The starting design is an antibody Fv, modelled against a largely helical face of a bacterial DUF86 domain-containing protein.

Target: MQRDEAYLLDMLLSSRDAQSVVAQLTREQFQSSRIHQLASLKAIETIGEAASRISDAFRAEHPEIPWHEIIGMRNRLIHAYFEVDIEKVWETIQDDLPPLIDHLQLLVPPEEP

Starting design: VH: QVQLQESGPGLVKPSETLSLTCTVSGFPVLSRNWHWVRQAPGKGLEWLGVIYYTGSTRYNTPFTSRLTISVDTSKNQFSLKLSSVTAADTAVYYCARSEFRYLAHWGQGTLVTVSS VL: EIVLTQSPDFQSVTPKEKVTITCRASQSVDYNLHWYQQKPDQSPKLLIKHASELASGIPSRFSGSGSGTDFTLTINSLEAEDAATYYCQQRYNGRSTFGQGTKLEIK

The two are predicted to dock like this:
């Protein structure tokens, strides 16, 4: 059983997945593609769930990550499931994931090569 | 440490195109989102638009017909073109980088005067 | 469009006093409300992010609170260097707006 490091890795991998889902799409293409919308929603939900399981002590040590907003992102998606705000999903991927990935890369142990 | 520097002509004639460039140092231009914000003399801040790391853009509604934001990866720059300018477009123009929706990194700003 | 209305537009204040500036959004922006300080002839400087989180390097006399539509910036024990114009900013729906600004002067 791993603690904060495993959840940080989950956040990083899910953030990269979300970016990959929308790669090469325009905003208009995303708005018309239910498959990409559902994949993006799942990736964002996973990010928020992992963030919610990070210890309070670790979150206090790393204020550069807006933990409340990341965790609340998941909750907003749950409350709007049938009437999901697709623009908010798109904006989350565009605005929040690049800086999040950069910070997470510094916190997760380096991978091979 | 990211650094942003606006550059371009300080004077533009009415009806012409205002063209500005923001040079980004210390960070790749394609890895983040870049904004233009302006401030008319003695007035408040006005957000103009953003270019996302994906190349997509979003503009403030009054500017959608006149504003173009673009990126030049070879020079690590992004730029603004505002067509058909009038005296109302006289302002200090700032480039900025967003981080989690807030604008943490700002250029020093450059005054552009629109005058006949 | 989400309109942000600040109050007051202008305030003359005495050093060491507590100052409160409000920002009201025309619709909910959740916690997506940020505060900036701008001194004369300078670029804006981030003070508070996500309604209540202090930006790096900002003195603890600054604090923010609120969510949804009603937000407050508080300066405890005002110092002379705090004379500036303060702006709230939202970016809830992909387009951003700023409040009209609140200018603080020191008596």
């Amino acid at each position: 059983m791993q603690r904060d490091e495993a959840y940080l890795l989950d956040m990083l991998l899910s953030s990269r997945d979300a970016q990959s889902v929308v790669a090469q799409l325009t905003r208009e293409q995303f708005q018309s593609s239910r498959i990409h919308q559902l994949a993006s929603l799942k990736a964002i939900e996973t990010i928020g769930e992992a963030a919610s399981r990070i210890s309070d002590a670790f979150r206090a040590e790393h204020p550069e990550i807006p933990w409340h907003e990341i965790i609340g992102m998941r909750n907003r998606l749950i409350h709007a499931y049938f009437e999901v705000d697709i623009e908010k999903v798109w904006e989350t991927i565009q605005d929040d994931l690049p800086p999040l990935i950069d910070h997470l890369q510094l916190l997760v142990p380096p991978e091979e090569p | 440490q990211v650094q942003l520097q606006e550059s371009g002509p300080g004077l533009v004639k009415p009806s012409e195109t205002l063209s500005l460039t923001c040079t980004v140092s210390g960070f790749p231009v394609l890895s983040r989102n870049w904004h233009w914000v302006r401030q008319a003399p003695g007035k408040g801040l006005e957000w103009l638009g953003v270019i996302y790391y994906t190349g997509s853009t979003r503009y403030n509604t009054p500017f959608t017909s006149r504003l173009t934001i673009s990126v030049d990866t070879s020079k690590n720059q992004f730029s603004l073109k505002l067509s058909s300018v009038t005296a109302a477009d006289t302002a200090v123009y700032y480039c900025a980088r967003s981080e989690f929706r807030y604008l943490a990194h700002w250029g020093q700003g450059t005054l552009v005067t629109v005058s006949s | 469009e989400i309109v942000l209305t600040q109050s007051p537009d202008f305030q003359s204040v005495t050093p060491k006093e507590k100052v409160t500036i409000t920002c009201r959004a025309s619709q909910s922006v959740d916690y997506n409300l940020h505060w900036y300080q701008q001194k004369p002839d300078q670029s804006p400087k981030l003070l508070i992010k996500h309604a209540s989180e202090l930006a790096s390097g900002i003195p603890s006399r600054f604090s923010g609170s609120g969510s949804g539509t009603d937000f407050t910036l508080t300066i405890n024990s005002l110092e002379a260097e705090d004379a500036a114009t303060y702006y709230c900013q939202q970016r809830y729906n992909g387009r951003s707006t700023f409040g009209q600004g609140t200018k603080l002067e020191i008596k």

All structures and binding effects here are model predictions, so experiments might show something different. Numbering runs sequentially along each chain, and antibody residues are marked heavy or light.

Heavy F100 lies against target P66, D96, P99, L100 and H103, while heavy N33, Y52, Y53 and T54 gather around target Q94. Arginines meet the target's acids: heavy R32 pairs with D102, heavy R58 with E87 and E91, heavy R101 with D96, and light R91 with D95. Each design is built from and compared with the best so far, called the reference.

Q: What do heavy S31E and F100K do together?

A: The design ranks far worse. Heavy S31 only grazes target P98, whereas heavy F100 fills a largely nonpolar patch. A charged lysine probably suits that patch poorly, but the variant has no reliable pose, and the two effects cannot be separated.

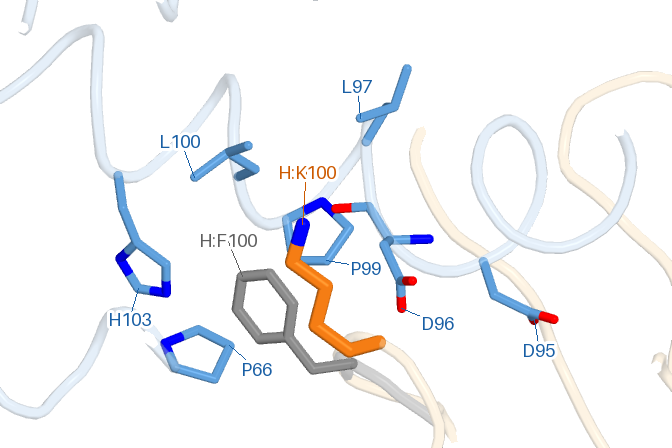
Heavy F100K laid onto the earlier pose, with the old side chain gray, the new one orange, and target residues including P66, D96 and L100 blue. In every panel, a dashed line is a polar contact in that particular model; the description keeps to bonds found in a majority of the models.

Q: How does heavy R58L with heavy F100L fare?

A: The predicted effect is strongly negative. The leucines remove both the charge that pairs with target E87 and E91 and the ring that lies against target P66 and P99. Either loss could matter, and the complex is too uncertain to show new contacts.

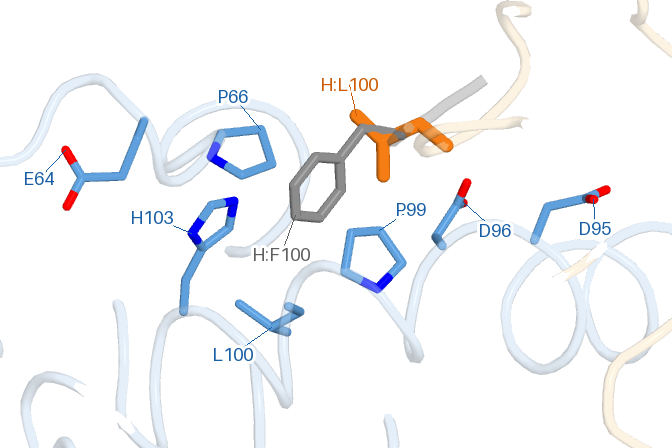
Heavy F100L among target P66, P99, L100 and H103.

Q: What about heavy Y53F with light D30E?

A: This design ranks better and becomes the reference. Without its hydroxyl, heavy F53 gives up hydrogen bonds to target Q19 and the I93 backbone but still rests against target Q19, Q94 and P98. Light D30 sits near the like-charged target E69, while the longer glutamate forms a salt bridge with target R76. Light Y31 loses contact with target H68. Better charge pairing may outweigh the losses, though neither mutation is tested alone.

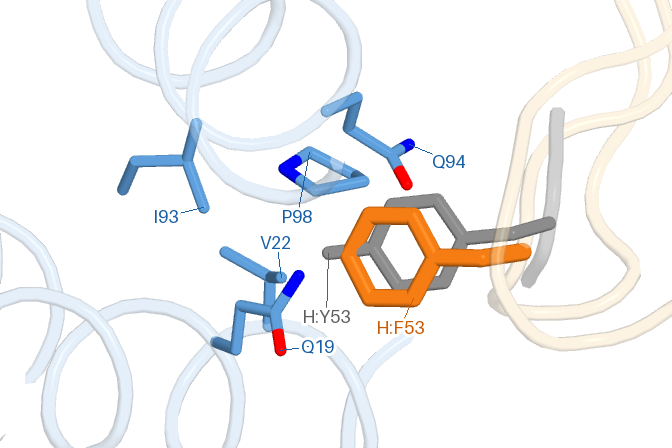
Heavy Y53F beside target Q19, I93, Q94 and P98.

Q: What follows from heavy Y52L and F53M?

A: They are expected to reduce affinity sharply. In the reference both rings touch target Q94, and heavy F53 also covers target Q19 and P98. No dependable pose emerges for the variant, perhaps because flexible side chains replace that flat surface poorly.

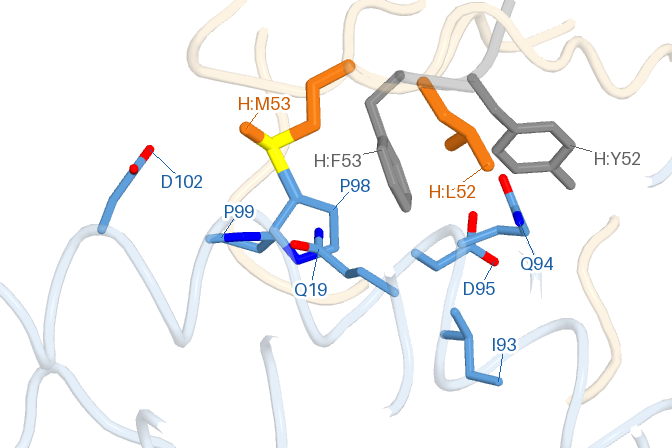
Heavy F53M and Y52L near target Q19, Q94 and P98.

Q: What does heavy F100L do alone?

A: It ranks far worse, and the antibody cannot be placed with confidence. This time the loss belongs to a single mutation. Leucine is still hydrophobic, so spanning target P66, D96, P99, L100 and H103 appears to require the size and shape of phenylalanine too.

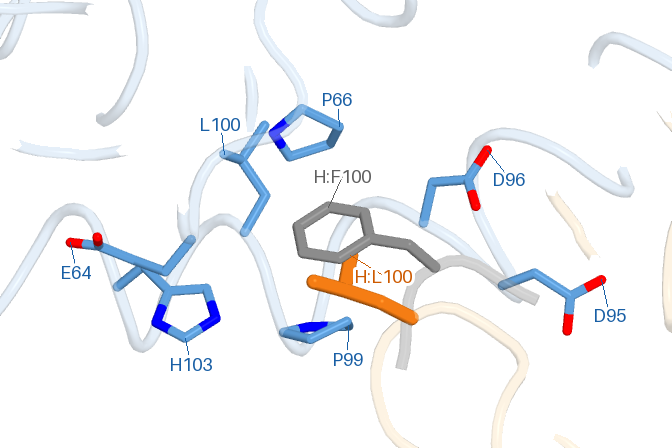
Heavy F100L with target P66, D96, P99, L100 and H103.

Q: How does heavy S56N compare?

A: Its predicted effect is positive, and it joins the reference. Serine only brushes target W90 and Q94. Asparagine settles against target W90 and hydrogen-bonds to the backbone of target L25, suggesting that the longer amide bridges a gap that serine leaves open.

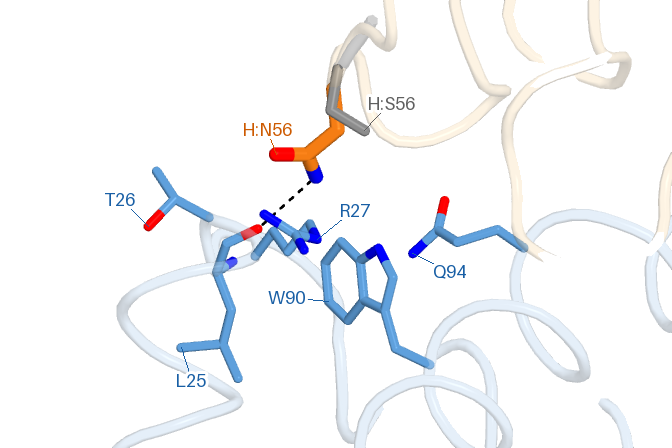
Heavy S56N beside target L25, W90 and Q94.

Q: What happens with heavy R32A and light E30A?

A: A large reduction in affinity is expected. Heavy R32 loses its salt bridge and packing with target D102, leaving an alanine that skims target P98. Light E30 has only marginal contact with target R76 and K88 in this reference, and its replacement has no steady partner. Heavy F27 and R97 take up contact with target D102 without rescuing the design. The arginine looks like the greater loss, but that is an inference.

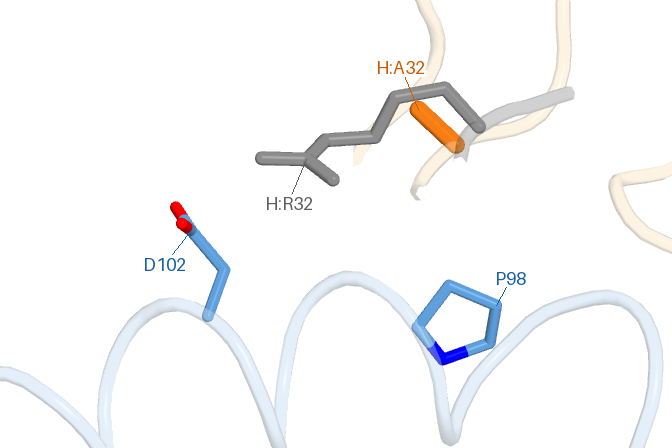
Heavy R32A near target P98 and D102.

Q: Where does light N93H rank?

A: About level with the reference, so it is not kept. Asparagine hardly reaches target E91, whereas histidine hydrogen-bonds to it and lies against target E87 and K88. The added contacts do not explain the unchanged rank.

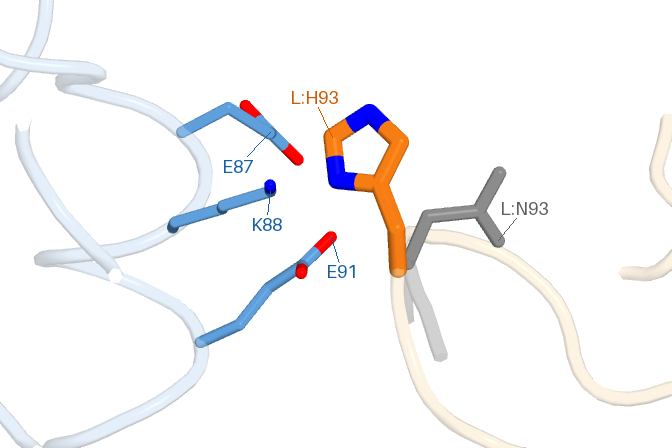
Light N93H beside target E87, K88 and E91.

Q: What is the effect of light R91N?

A: The predicted effect is negative. Arginine lies against target D95 and forms a salt bridge with it, while the short, neutral asparagine scarcely reaches it. Light Y92 also loses its packing against target K88, and the light G94 backbone its hydrogen bond to target E91. The charge pair may help steady the whole loop.

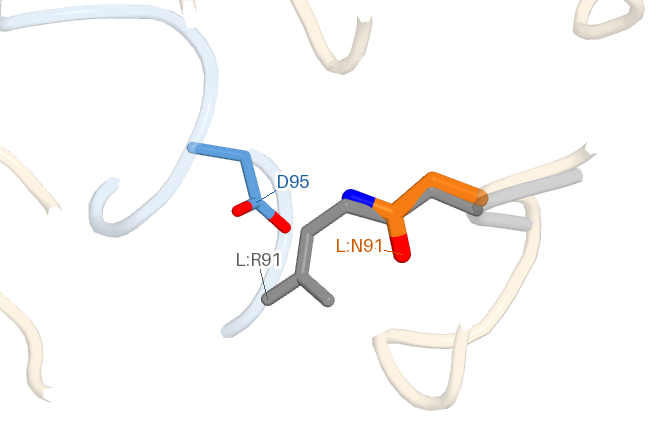
Light R91N next to target D95.

Q: How do heavy S31Q and T54N perform?

A: They are expected to enhance affinity, and both enter the reference. Heavy N54 keeps threonine's hydrogen bond to target Q94, adds one to the target V22 backbone and touches target A23. Heavy Q31, like serine, stays at the fringe. Elsewhere, heavy F53 gains target I93 and heavy R97 pairs with target D102, while heavy R32 loses packing there and light G94 loses its bond to target E91. The contacts point to heavy N54, although its contribution is not isolated.

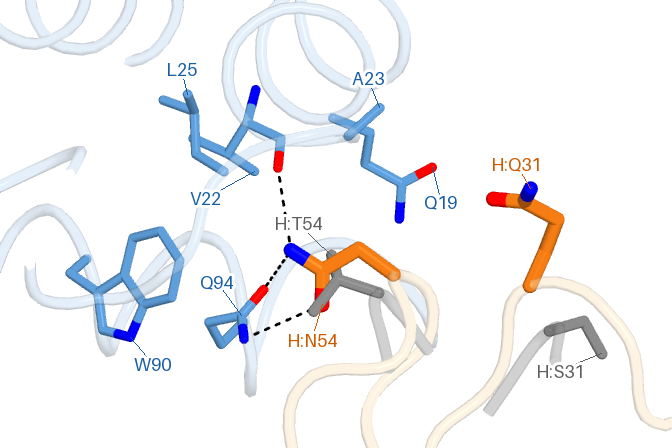
Heavy T54N and S31Q with target Q19, V22, A23 and Q94.

Q: What does light N93F bring?

A: The design ranks worse. The ring lies against target K88 and E91, where asparagine makes little contact. Heavy F27 and R32 gain packing, but the salt bridge from heavy R97 to target D102 goes, as does light R91's packing against target D95. A nonpolar ring may be a poor match for these charged neighbours.

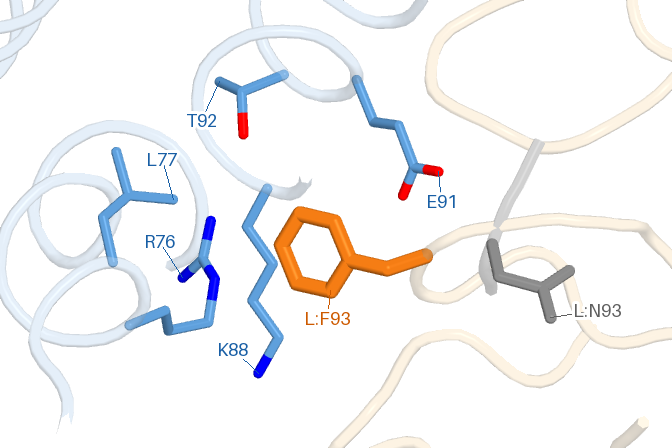
Light N93F near target K88, E91 and T92.

Q: And heavy F27W with heavy F100H?

A: The predicted effect is very negative. Heavy W27 makes fuller contact with target D102. Heavy H100 retains most of phenylalanine's partners but loses target H103. Heavy E99 also lets go of target P99 and H103, and heavy R97 of target D102. A smaller, more polar ring at heavy 100 is a plausible cause, though the tryptophan may contribute.

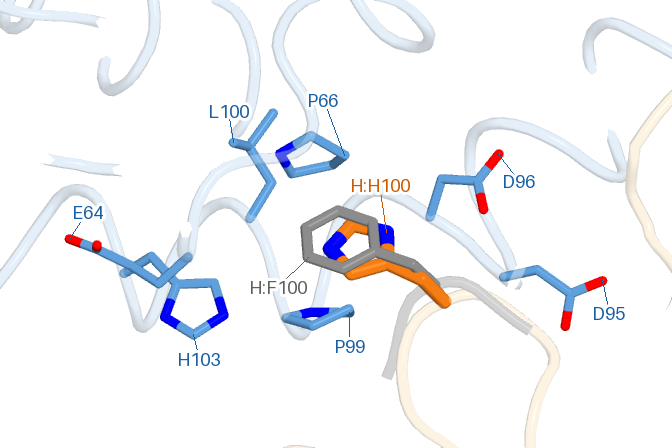
Heavy F100H among target P66, P99, L100 and H103.

Q: What comes of heavy F53S and R97K?

A: This pair ranks far worse. Serine gives up the ring's packing against target Q19, I93 and Q94 and only grazes target P98. Lysine keeps the positive charge but fails to hold target D102. Heavy N54 and E99 lose contacts too, and light E30 approaches the like-charged target E69. Gains at heavy R32 and N33 apparently cannot compensate, and either mutation may be responsible.

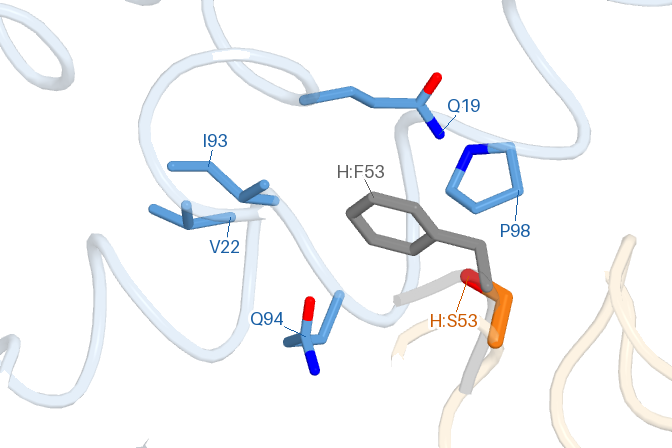
Heavy F53S beside target Q19, I93, Q94 and P98.

Q: How does heavy Y52F with light Y92P turn out?

A: Little change in affinity is expected, and the reference stays. Heavy F52 meets target Q94 as tyrosine does, while proline drops light Y92's hydrogen bond to target K88. At target D95, heavy R101 gains a salt bridge and light R91 loses packing. Neither hydroxyl seems essential.

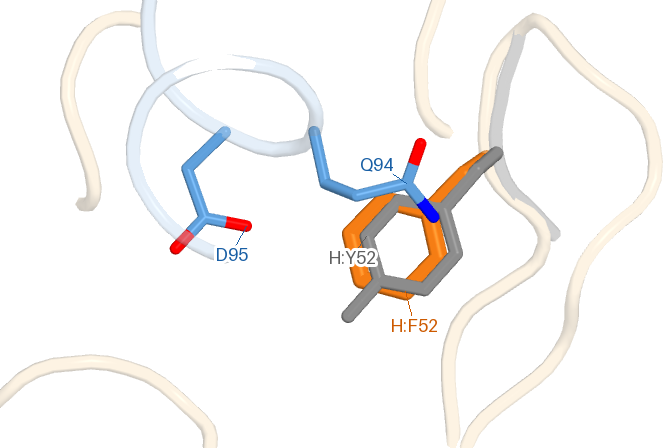
Heavy Y52F next to target Q94 and D95.

Q: What do heavy Q31N and Y52N do?

A: The predicted effect is roughly neutral, and neither is carried forward. Heavy N31 remains marginal near target P98, and heavy N52 still rests against target Q94. Heavy 52 thus seems not to need a ring, so the earlier loss with heavy Y52L and F53M may owe more to the methionine.

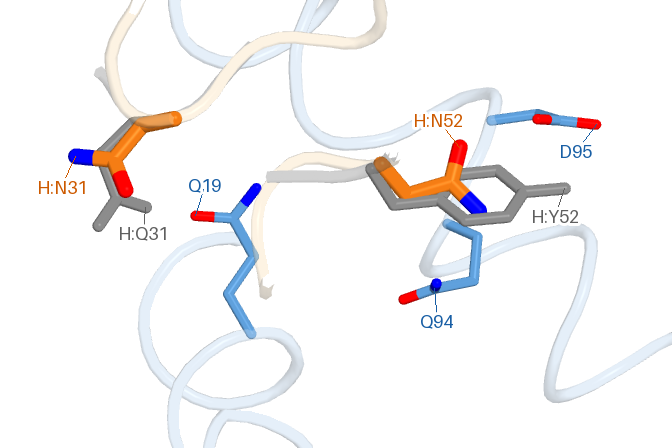
Heavy Y52N and Q31N near target Q19, Q94 and D95.

Q: What results from heavy Q31L and N54V?

A: They are expected to reduce affinity greatly, and no trustworthy pose is found. Valine's side chain cannot make heavy N54's hydrogen bonds to target Q94 and the V22 backbone. That seems a likelier cause than replacing the peripheral heavy Q31, but the leucine cannot be excluded.

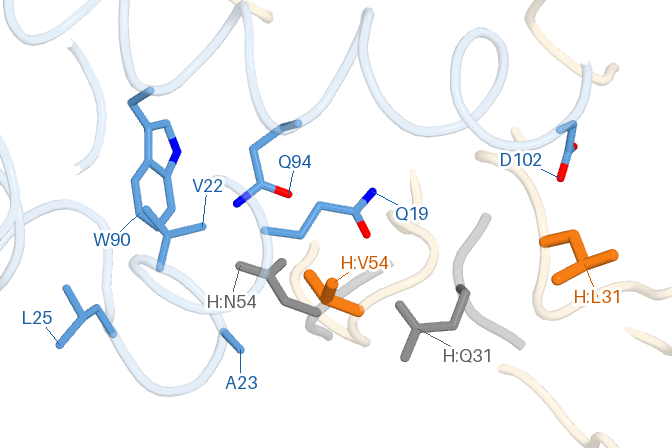
Heavy N54V and Q31L with target Q19, V22, A23 and Q94.

The best design overall carries heavy S31Q, Y53F, T54N and S56N with light D30E. It ranks far better than the start, and its interface is predicted with confidence.

Final design: VH: QVQLQESGPGLVKPSETLSLTCTVSGFPVLQRNWHWVRQAPGKGLEWLGVIYFNGNTRYNTPFTSRLTISVDTSKNQFSLKLSSVTAADTAVYYCARSEFRYLAHWGQGTLVTVSS VL: EIVLTQSPDFQSVTPKEKVTITCRASQSVEYNLHWYQQKPDQSPKLLIKHASELASGIPSRFSGSGSGTDFTLTINSLEAEDAATYYCQQRYNGRSTFGQGTKLEIK

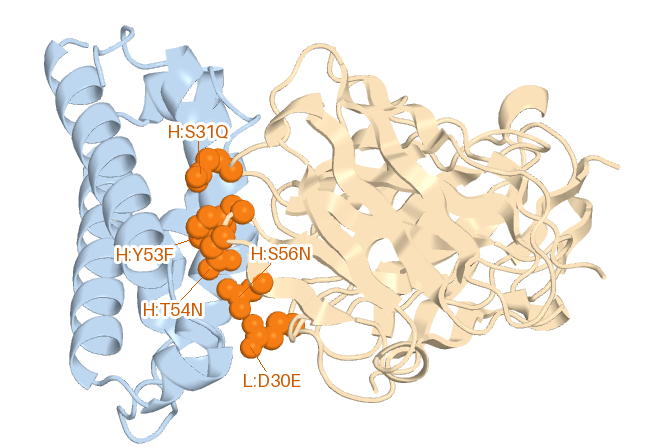
The whole final complex, with the target pale blue, the antibody pale orange and the mutated side chains as orange spheres.

Against this target, the predictions favor phenylalanine at heavy 100, spanning the patch around target P66, P99, L100 and H103, and an aromatic ring at heavy 53, over target Q19, I93, Q94 and P98. They favor asparagines at heavy 54 and 56, which reach the backbone of target V22 and L25. They also favor arginines facing the target's acids: light R91 at D95, heavy R101 at D96, and heavy R32 and R97 at D102. Light E30 supplies the opposite charge, pairing with target K88 in the final model.

Single mutations support heavy F100, heavy N56 and light R91, while the rest relies on paired mutations or contacts alone. Heavy 31 and 52 and light 92 tolerate some change, and extra contact at light 93 brings no predicted gain. The predictions argue against replacing the rings at heavy 53 and 100 with smaller or more flexible side chains, removing the arginines that meet acids, and putting nonpolar side chains at heavy 54 or light 93.